Refining a minibinder against a helix-turn-helix domain protein

The starting design is a 92-residue helical minibinder that lays its second and third helices against a helix-turn-helix domain protein from Flavobacteriaceae. All the structures and outcomes that follow are computed predictions, with no laboratory measurement behind them.

Target sequence: MKSEIQLSVINIIRELRNDNDLSQAGFADIIGVSYGMIGNIESTKFSHKYTIEQLQKATQFFSFPFERLFMSELEASKNKREVIDLLIERIKIYDR

Starting design: MSKKQIKKLKKIRKSLKGIPKYAKSEDDILDALAKIAGAFLFLVQEPPENKKDREERRKEIRKNLKIIKKLLKVAEKIKKKKKKKKKKKKKK

In silico complex, binder last:
């Protein structure tokens, strides 16, 4: 269905949306998707997921570092070099 | 579609190779690397369609990781040069 990374990304974007008092429809308008798309993405019932372009628009709107979509708040608080090293290690999991 | 994923992994490598053209400071290089590495991670979470595409995907992943490591070395060299310039300015 959705991978752990996909679920984590969806949860982070939902929290950012809620923290900014945006409805699913209001946020859909901002990133240029249909009004039902955010509900489908955030629902566990559907396999819908964000594209890279949609995530780039969302993080740009929220002024949120794109790479923080893929790590915990504690991990993201490390210096930038350590953040990149973490991303490399996670990418290596898929080198199989 | 696994062919589409391979094309996107090659796009990741092109983006990585382009960083030195616009990012001159350590911070600018690291910022660009974090963005592209994040996109890279997001892309590879989708599984390959078959054994052949898995092997090609692994090659592309490894090529991209090599470039990331080279760029981290470039950023480190820039940091060291900046430290030397600061020492020169403090010298009186």
């Amino acid at each position: 269905m959705k991978s752990e990374i996909q679920l984590s990304v969806i949860n982070i974007i939902r929290e950012l949306r809620n923290d900014n008092d945006l409805s699913q429809a209001g946020f859909a308008d901002i990133i240029g998707v249909s009004y039902g798309m955010i509900g489908n993405i955030e629902s566990t019932k559907f396999s819908h997921k964000y594209t890279i372009e949609q995530l780039q628009k969302a993080t740009q709107f929220f002024s949120f570092p794109f790479e923080r979509l893929f790590m915990s708040e504690l991990e993201a608080s490390k210096n930038k070099r350590e953040v990149i090293d973490l991303l490399i290690e996670r990418i290596k999991i898929y080198d199989r | 579609m696994s062919k589409k994923q391979i094309k996107k992994l090659k796009k990741i490598r092109k983006s990585l190779k382009g960083i030195p053209k616009y990012a001159k400071s350590e911070d600018d290089i690291l910022d660009a690397l974090a963005k592209i590495a994040g996109a890279f991670l997001f892309l590879v979470q989708e599984p390959p369609e078959n054994k052949k595409d898995r092997e090609e995907r692994r090659k592309e992943i490894r090529k991209n990781l090599k470039i990331i490591k080279k760029l981290l070395k470039v950023a480190e060299k820039i940091k060291k040069k900046k430290k030397k310039k600061k020492k020169k300015k403090k010298k009186k």

The binder's second helix runs along a largely hydrophobic surface that includes the target's Ile52, Phe70, Ile84, Leu87 and Ile91. Its third helix follows the target's C-terminal helix and offers arginines to the tail at Asp95 and Arg96. Each variant is made from, and compared with, the best design so far, called the working design.

The first variant has lysine in place of Phe40, which rests on the target's Ile91. This mutation is predicted to weaken binding. The lysine still lies against Ile91, while the binder's Ile61 loses the target's Asp95. The contacts explain little, though a positive charge may be unwelcome beside a target helix carrying Arg90 and Lys92.

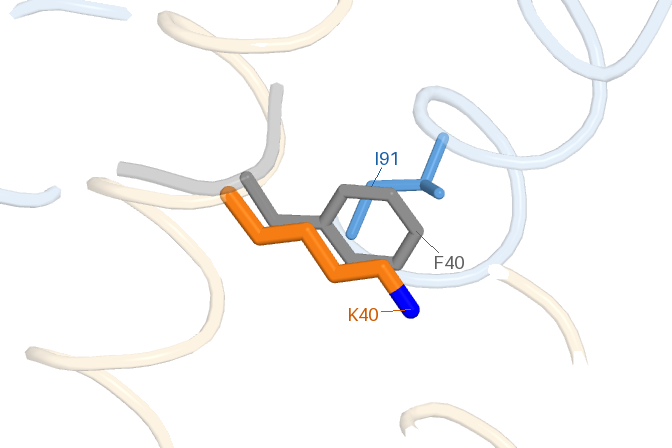
Lysine in place of Phe40 beside the target's Ile91, with the old side chain gray, the new one orange and target residues blue. In every panel, a dashed line is a polar contact in that particular model; the text follows the consensus of the predictions, so the two can differ.

Next comes glutamate in place of the same Phe40. This sequence is expected to bind about as tightly as the working design, which stays as it is. Glutamate also packs on the target's Ile91, and small contacts shift elsewhere. The ring seems dispensable here, and the contrast with lysine suggests that the sign of the charge matters.

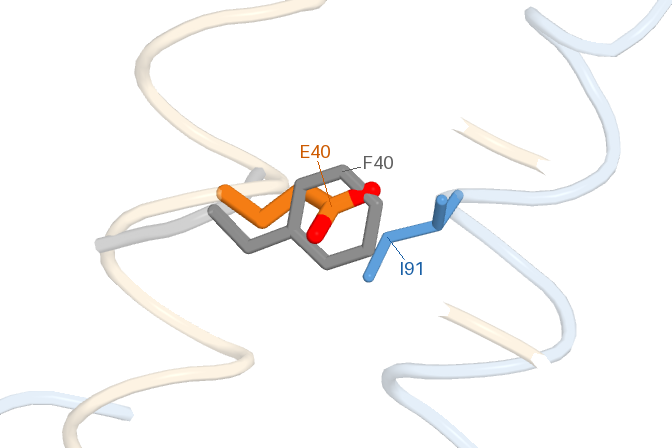
Glutamate in place of Phe40, with the target's Ile91.

Another variant combines phenylalanine in place of Gly38, tryptophan in place of Ile61 and tyrosine in place of Leu72. The glycine grazes the target's Phe66, Phe70 and Leu87, the isoleucine meets its Asp95, and the leucine lies on its Arg81 and Ile84. With these mutations, the modelled hold on the target loosens sharply. No reliable binding pose emerges, so there are no new contacts to read. Three larger side chains may crowd the interface, but none can be singled out.

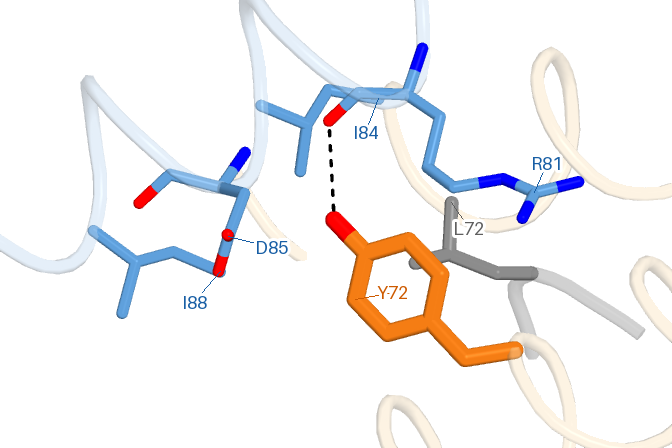
Tyrosine in place of Leu72, with the target's Arg81, Ile84, Asp85 and Ile88.

The same three sites now take leucine in place of Gly38, tryptophan in place of Ile61 and arginine in place of Leu72. The predicted call is greatly reduced binding, and again the binder's placement is uncertain. Both variants share Trp61 and a bulky residue at 38, making these reasonable suspects. Neither is adopted.

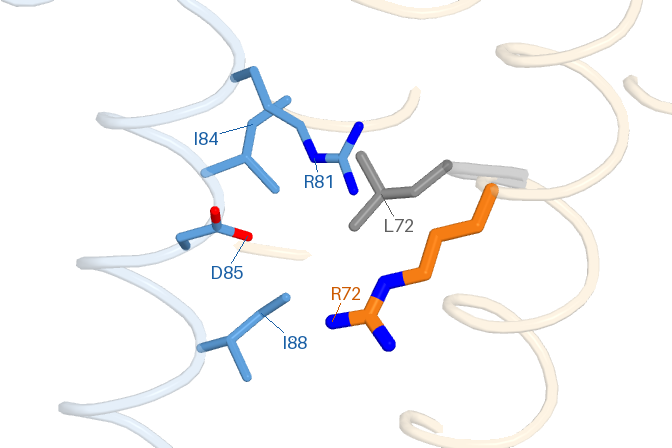
Arginine in place of Leu72, laid onto the working design's pose, with the target's Arg81, Ile84, Asp85 and Ile88.

A single mutation follows, tyrosine in place of Phe42, whose ring sits among the target's Gln6, Tyr50, Thr51, Ile52, Leu55 and Phe70. The variant gains a great deal of predicted affinity and becomes the working design. Tyrosine keeps most of that packing, reaches the target's Val9 and forms a hydrogen bond to the backbone of its Tyr50. The likely lesson is that a hydroxyl pays off in a hydrophobic pocket when the ring stays packed and a polar partner is within reach.

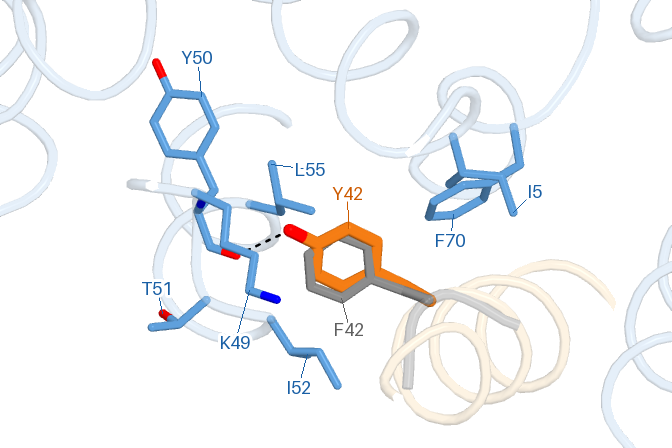
Tyrosine in place of Phe42, with target residues including Tyr50, Ile52, Leu55 and Phe70.

The next variant puts tyrosine in place of both Val44, which touches the target's Tyr94, and Ile68, which touches its Ile88. Against the working design, it likely loses on binding and is set aside. The tyrosines keep those partners, and Tyr44 adds the target's Ile91. However, the binder's Phe40 loses Ile91, and its Ala34 and Arg54 also give up packing. The larger rings may be displacing their neighbours more than filling empty space.

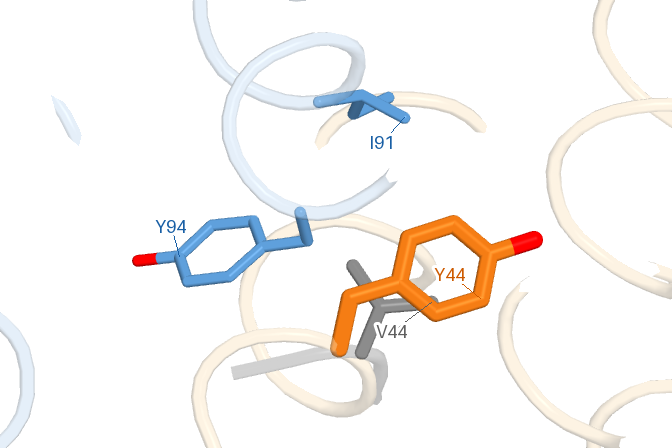
Tyrosine in place of Val44, with the target's Ile91 and Tyr94.

Phenylalanine in place of Lys35 is then paired with serine in place of Gly38. The lysine only brushes the target's Phe66 and Glu67, and the glycine its Phe66, Phe70 and Leu87. The pair is predicted to strengthen binding, and both mutations enter the working design. Phe35 packs on the target's Gln56 and Phe66, and Ser38 on its Phe66 and Phe70, although the binder's Ala34 and Ala39 each lose some contact. Better coverage of this aromatic patch probably helps, with serine perhaps fitting a gap too tight for the larger residues tried earlier. The credit cannot be divided between the two.

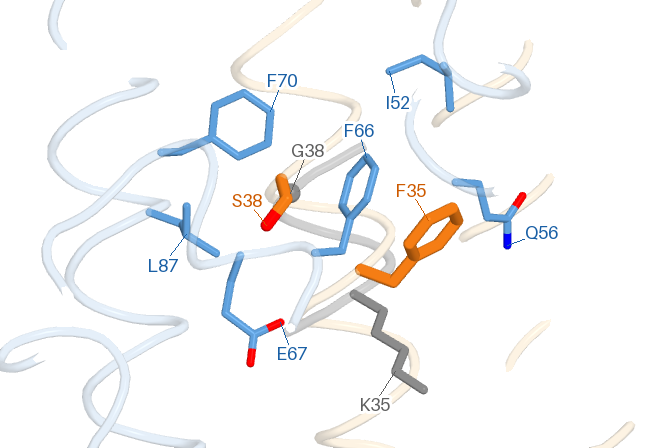
Phenylalanine in place of Lys35 and serine in place of Gly38, with target residues including Gln56, Phe66 and Phe70.

Now come serine in place of Asp31, valine in place of Ala39 and methionine in place of Gln45. The aspartate forms a salt bridge with the target's Lys80, and the alanine touches its Ile52. The glutamine hydrogen-bonds to the target's Ser3 and packs on its Ile5, Gln6 and Tyr94. This sequence is expected to bind more loosely and is dropped. Val39 and Met45 reach the target's Phe66 and Phe70 respectively, but the salt bridge gives way to a hydrogen bond and the bond to Ser3 disappears. Losing the charge pair is one plausible cost among the three changes.

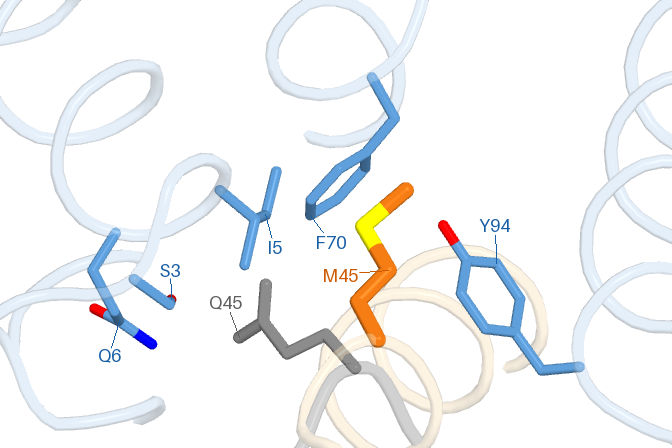
Methionine in place of Gln45, with the target's Ser3, Ile5, Gln6, Phe70 and Tyr94.

Earlier in the second helix, a variant has valine in place of Leu30, tyrosine in place of Leu33 and leucine in place of Ala34. Both original leucines pack on the target's Ile84, while Leu30 and Ala34 touch its Lys80. With these mutations, the modelled hold loosens greatly, so the working design stands. Leu34 spreads over the target's Glu67, Lys80, Val83 and Ile84, but Val30 loses Ile84 and Tyr33 scarcely reaches it. The binder's Arg54 and Arg58 also lose bonds to the target's tail. Disturbing the leucines around Ile84 may outweigh anything gained at 34.

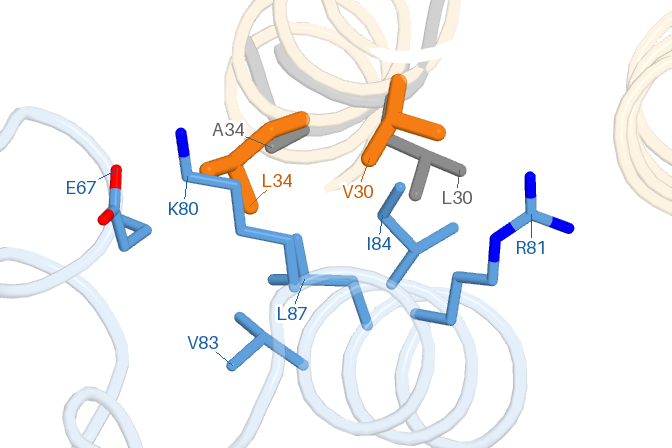
Leucine in place of Ala34 and valine in place of Leu30, with target residues including Glu67, Lys80, Val83 and Ile84.

The following variant has alanine in place of Lys7, isoleucine in place of Ala34 and alanine in place of Gln45. Lys7 has no lasting contact with the target, Ala34 touches the target's Lys80, and Gln45 lies by its Ser3, Ile5, Gln6 and Tyr94. The predicted call is enhanced binding, and all three mutations are carried forward. Ile34 covers the target's Glu67, Lys80, Val83 and Ile84, just as leucine did, but now with the binder's Leu30 and Leu33 intact. The binder's Asp27 gains a salt bridge to Lys80. Ala7 stays clear of the target, and Ala45 keeps Ile5 and Tyr94, so the bond to Ser3 appears expendable. Fuller packing at 34 is an attractive explanation, though it is not tested alone.

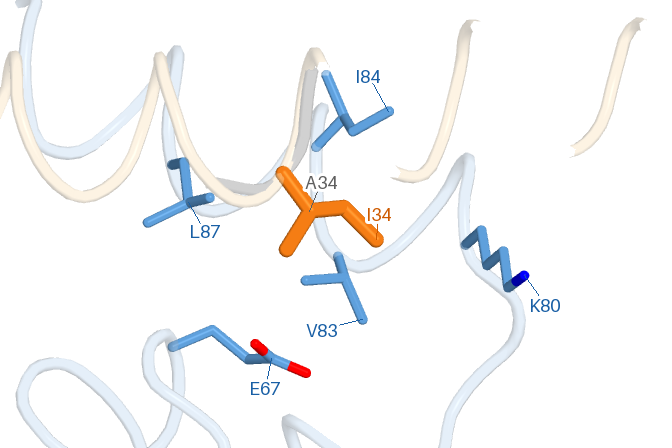
Isoleucine in place of Ala34, with the target's Glu67, Lys80, Val83, Ile84 and Leu87.

Two loop mutations come next, glycine in place of Ala23, which has no regular partner on the target, and aspartate in place of Glu46, which pairs with the target's Lys49. The variant roughly keeps its predicted affinity and is not adopted. Gly23 stays out of the interface and Asp46 retains the salt bridge, suggesting that the shorter acid can serve here.

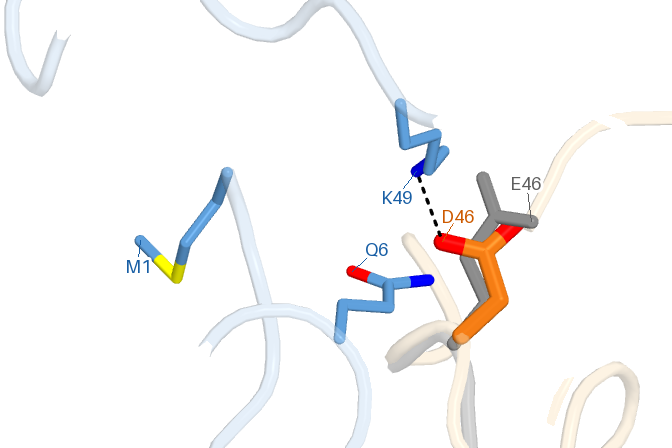
Aspartate in place of Glu46, with the target's Met1, Gln6 and Lys49.

Glutamate in place of Phe40 returns, alongside glutamine in place of Ile61 and methionine in place of Leu72. On the target, Phe40 touches Ile91, Ile61 touches Tyr94 and Asp95, and Leu72 touches Arg81 and Ile84. Against the working design, this set likely loses on binding and is discarded. Glu40 and Met72 keep their partners, and Met72 adds a backbone hydrogen bond to Arg81, but Gln61 makes only glancing contact. Since Glu40 alone was about neutral in the starting design, lost hydrophobic packing at 61 is a reasonable, unproven cause.

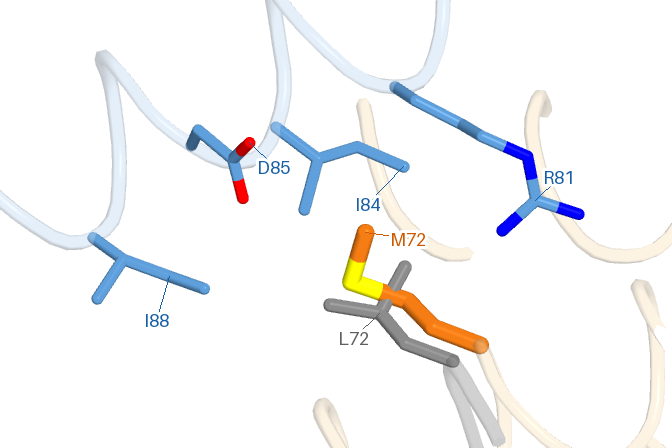
Methionine in place of Leu72, with the target's Arg81, Ile84, Asp85 and Ile88.

Another pair is lysine in place of Asp27, which bridges to the target's Lys80, and alanine in place of Val44, which rests on its Tyr94. These mutations are predicted to leave binding about unchanged, and neither is kept. Both contacts all but vanish. They seem to be minor ones, perhaps because the binder's Asp31 also pairs with Lys80 and its Leu41 also covers Tyr94.

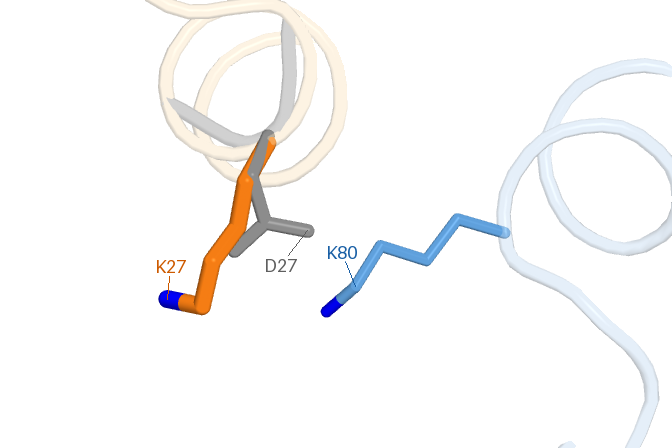
Lysine in place of Asp27, with the target's Lys80.

A further variant has alanine in place of Lys8 and leucine in place of both Ile36 and Ile67, none of which consistently touches the target. This sequence is expected to bind with much the same tightness, leaving the working design in place. The new residues also stay off the target, and such mild changes probably preserve the binder's fold.

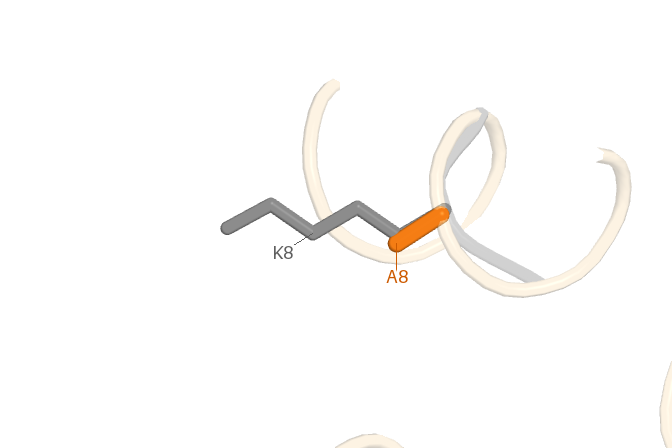
Alanine in place of Lys8, with no target residue close enough to be drawn.

Then come glutamate in place of Asp27, valine in place of Tyr42 and lysine in place of Arg62. Asp27 and Arg62 form salt bridges with the target's Lys80 and Asp95 respectively, while Tyr42 fills the pocket by its Tyr50. With these mutations, the modelled hold loosens markedly, and the variant is dropped. Glu27 keeps its bridge, but Lys62 hardly meets Asp95. Val42 retains only the target's Ile52 and Phe70 and loses the backbone hydrogen bond. Given the earlier single mutation at 42, the emptied pocket is the likeliest cause, though the lost bridge may contribute.

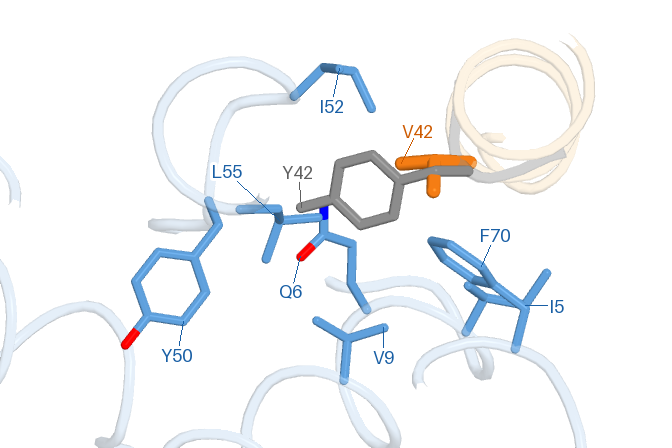
Valine in place of Tyr42, with target residues including Val9, Tyr50, Ile52, Leu55 and Phe70.

Aspartate in place of Glu46, the partner of the target's Lys49, is also tried alone. The predicted call is essentially no effect on binding, and the glutamate stays. This time the aspartate hydrogen-bonds to the target's Gln6 instead of pairing with Lys49. Similar outcomes with and without the salt bridge suggest that it contributes little.

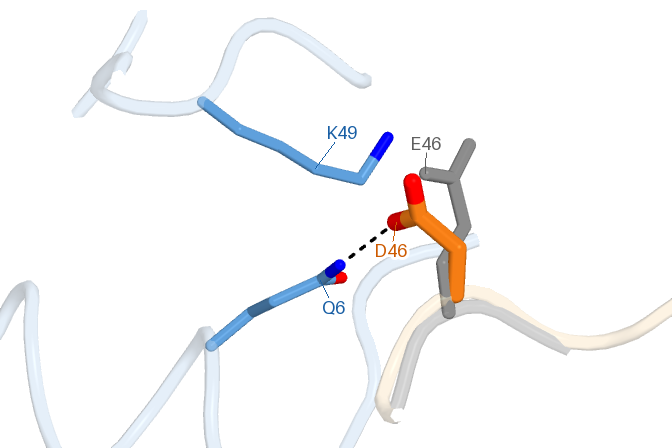
Aspartate in place of Glu46, with the target's Gln6 and Lys49.

The best design overall carries Ala7, Ile34, Phe35, Ser38, Tyr42 and Ala45. It is predicted to bind far better than the starting design, and its modelled interface is a confident one.

Final design: MSKKQIAKLKKIRKSLKGIPKYAKSEDDILDALIFIASAFLYLVAEPPENKKDREERRKEIRKNLKIIKKLLKVAEKIKKKKKKKKKKKKKK

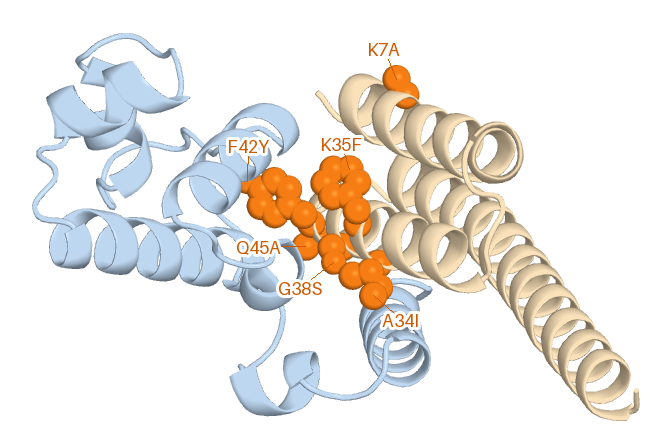
The final complex, with the target pale blue, the binder pale orange and side chains that differ from the start as orange spheres.

Against this target, the predictions most clearly favor tyrosine at binder position 42, packed among the target's Ile52, Leu55 and Phe70 and bonded to the backbone of its Tyr50. They also favor an aromatic residue at 35 with a small one at 38 over the target's Phe66, and isoleucine at 34 beside leucines at 30 and 33 around its Ile84, although these preferences come from combined mutations. Alanine suffices at 45. The binder's Leu41 and Leu65, never varied, cover the target's Ile91.

The favored designs also keep isoleucine at 61, an acid at 31 facing the target's Lys80, and arginines along its C-terminal tail, while the salt bridges from binder positions 27 and 46 appear optional. The predictions argue against lysine at 40, a small residue at 42, and the combinations that add bulk at 38, 61 and 72 or at 44 and 68.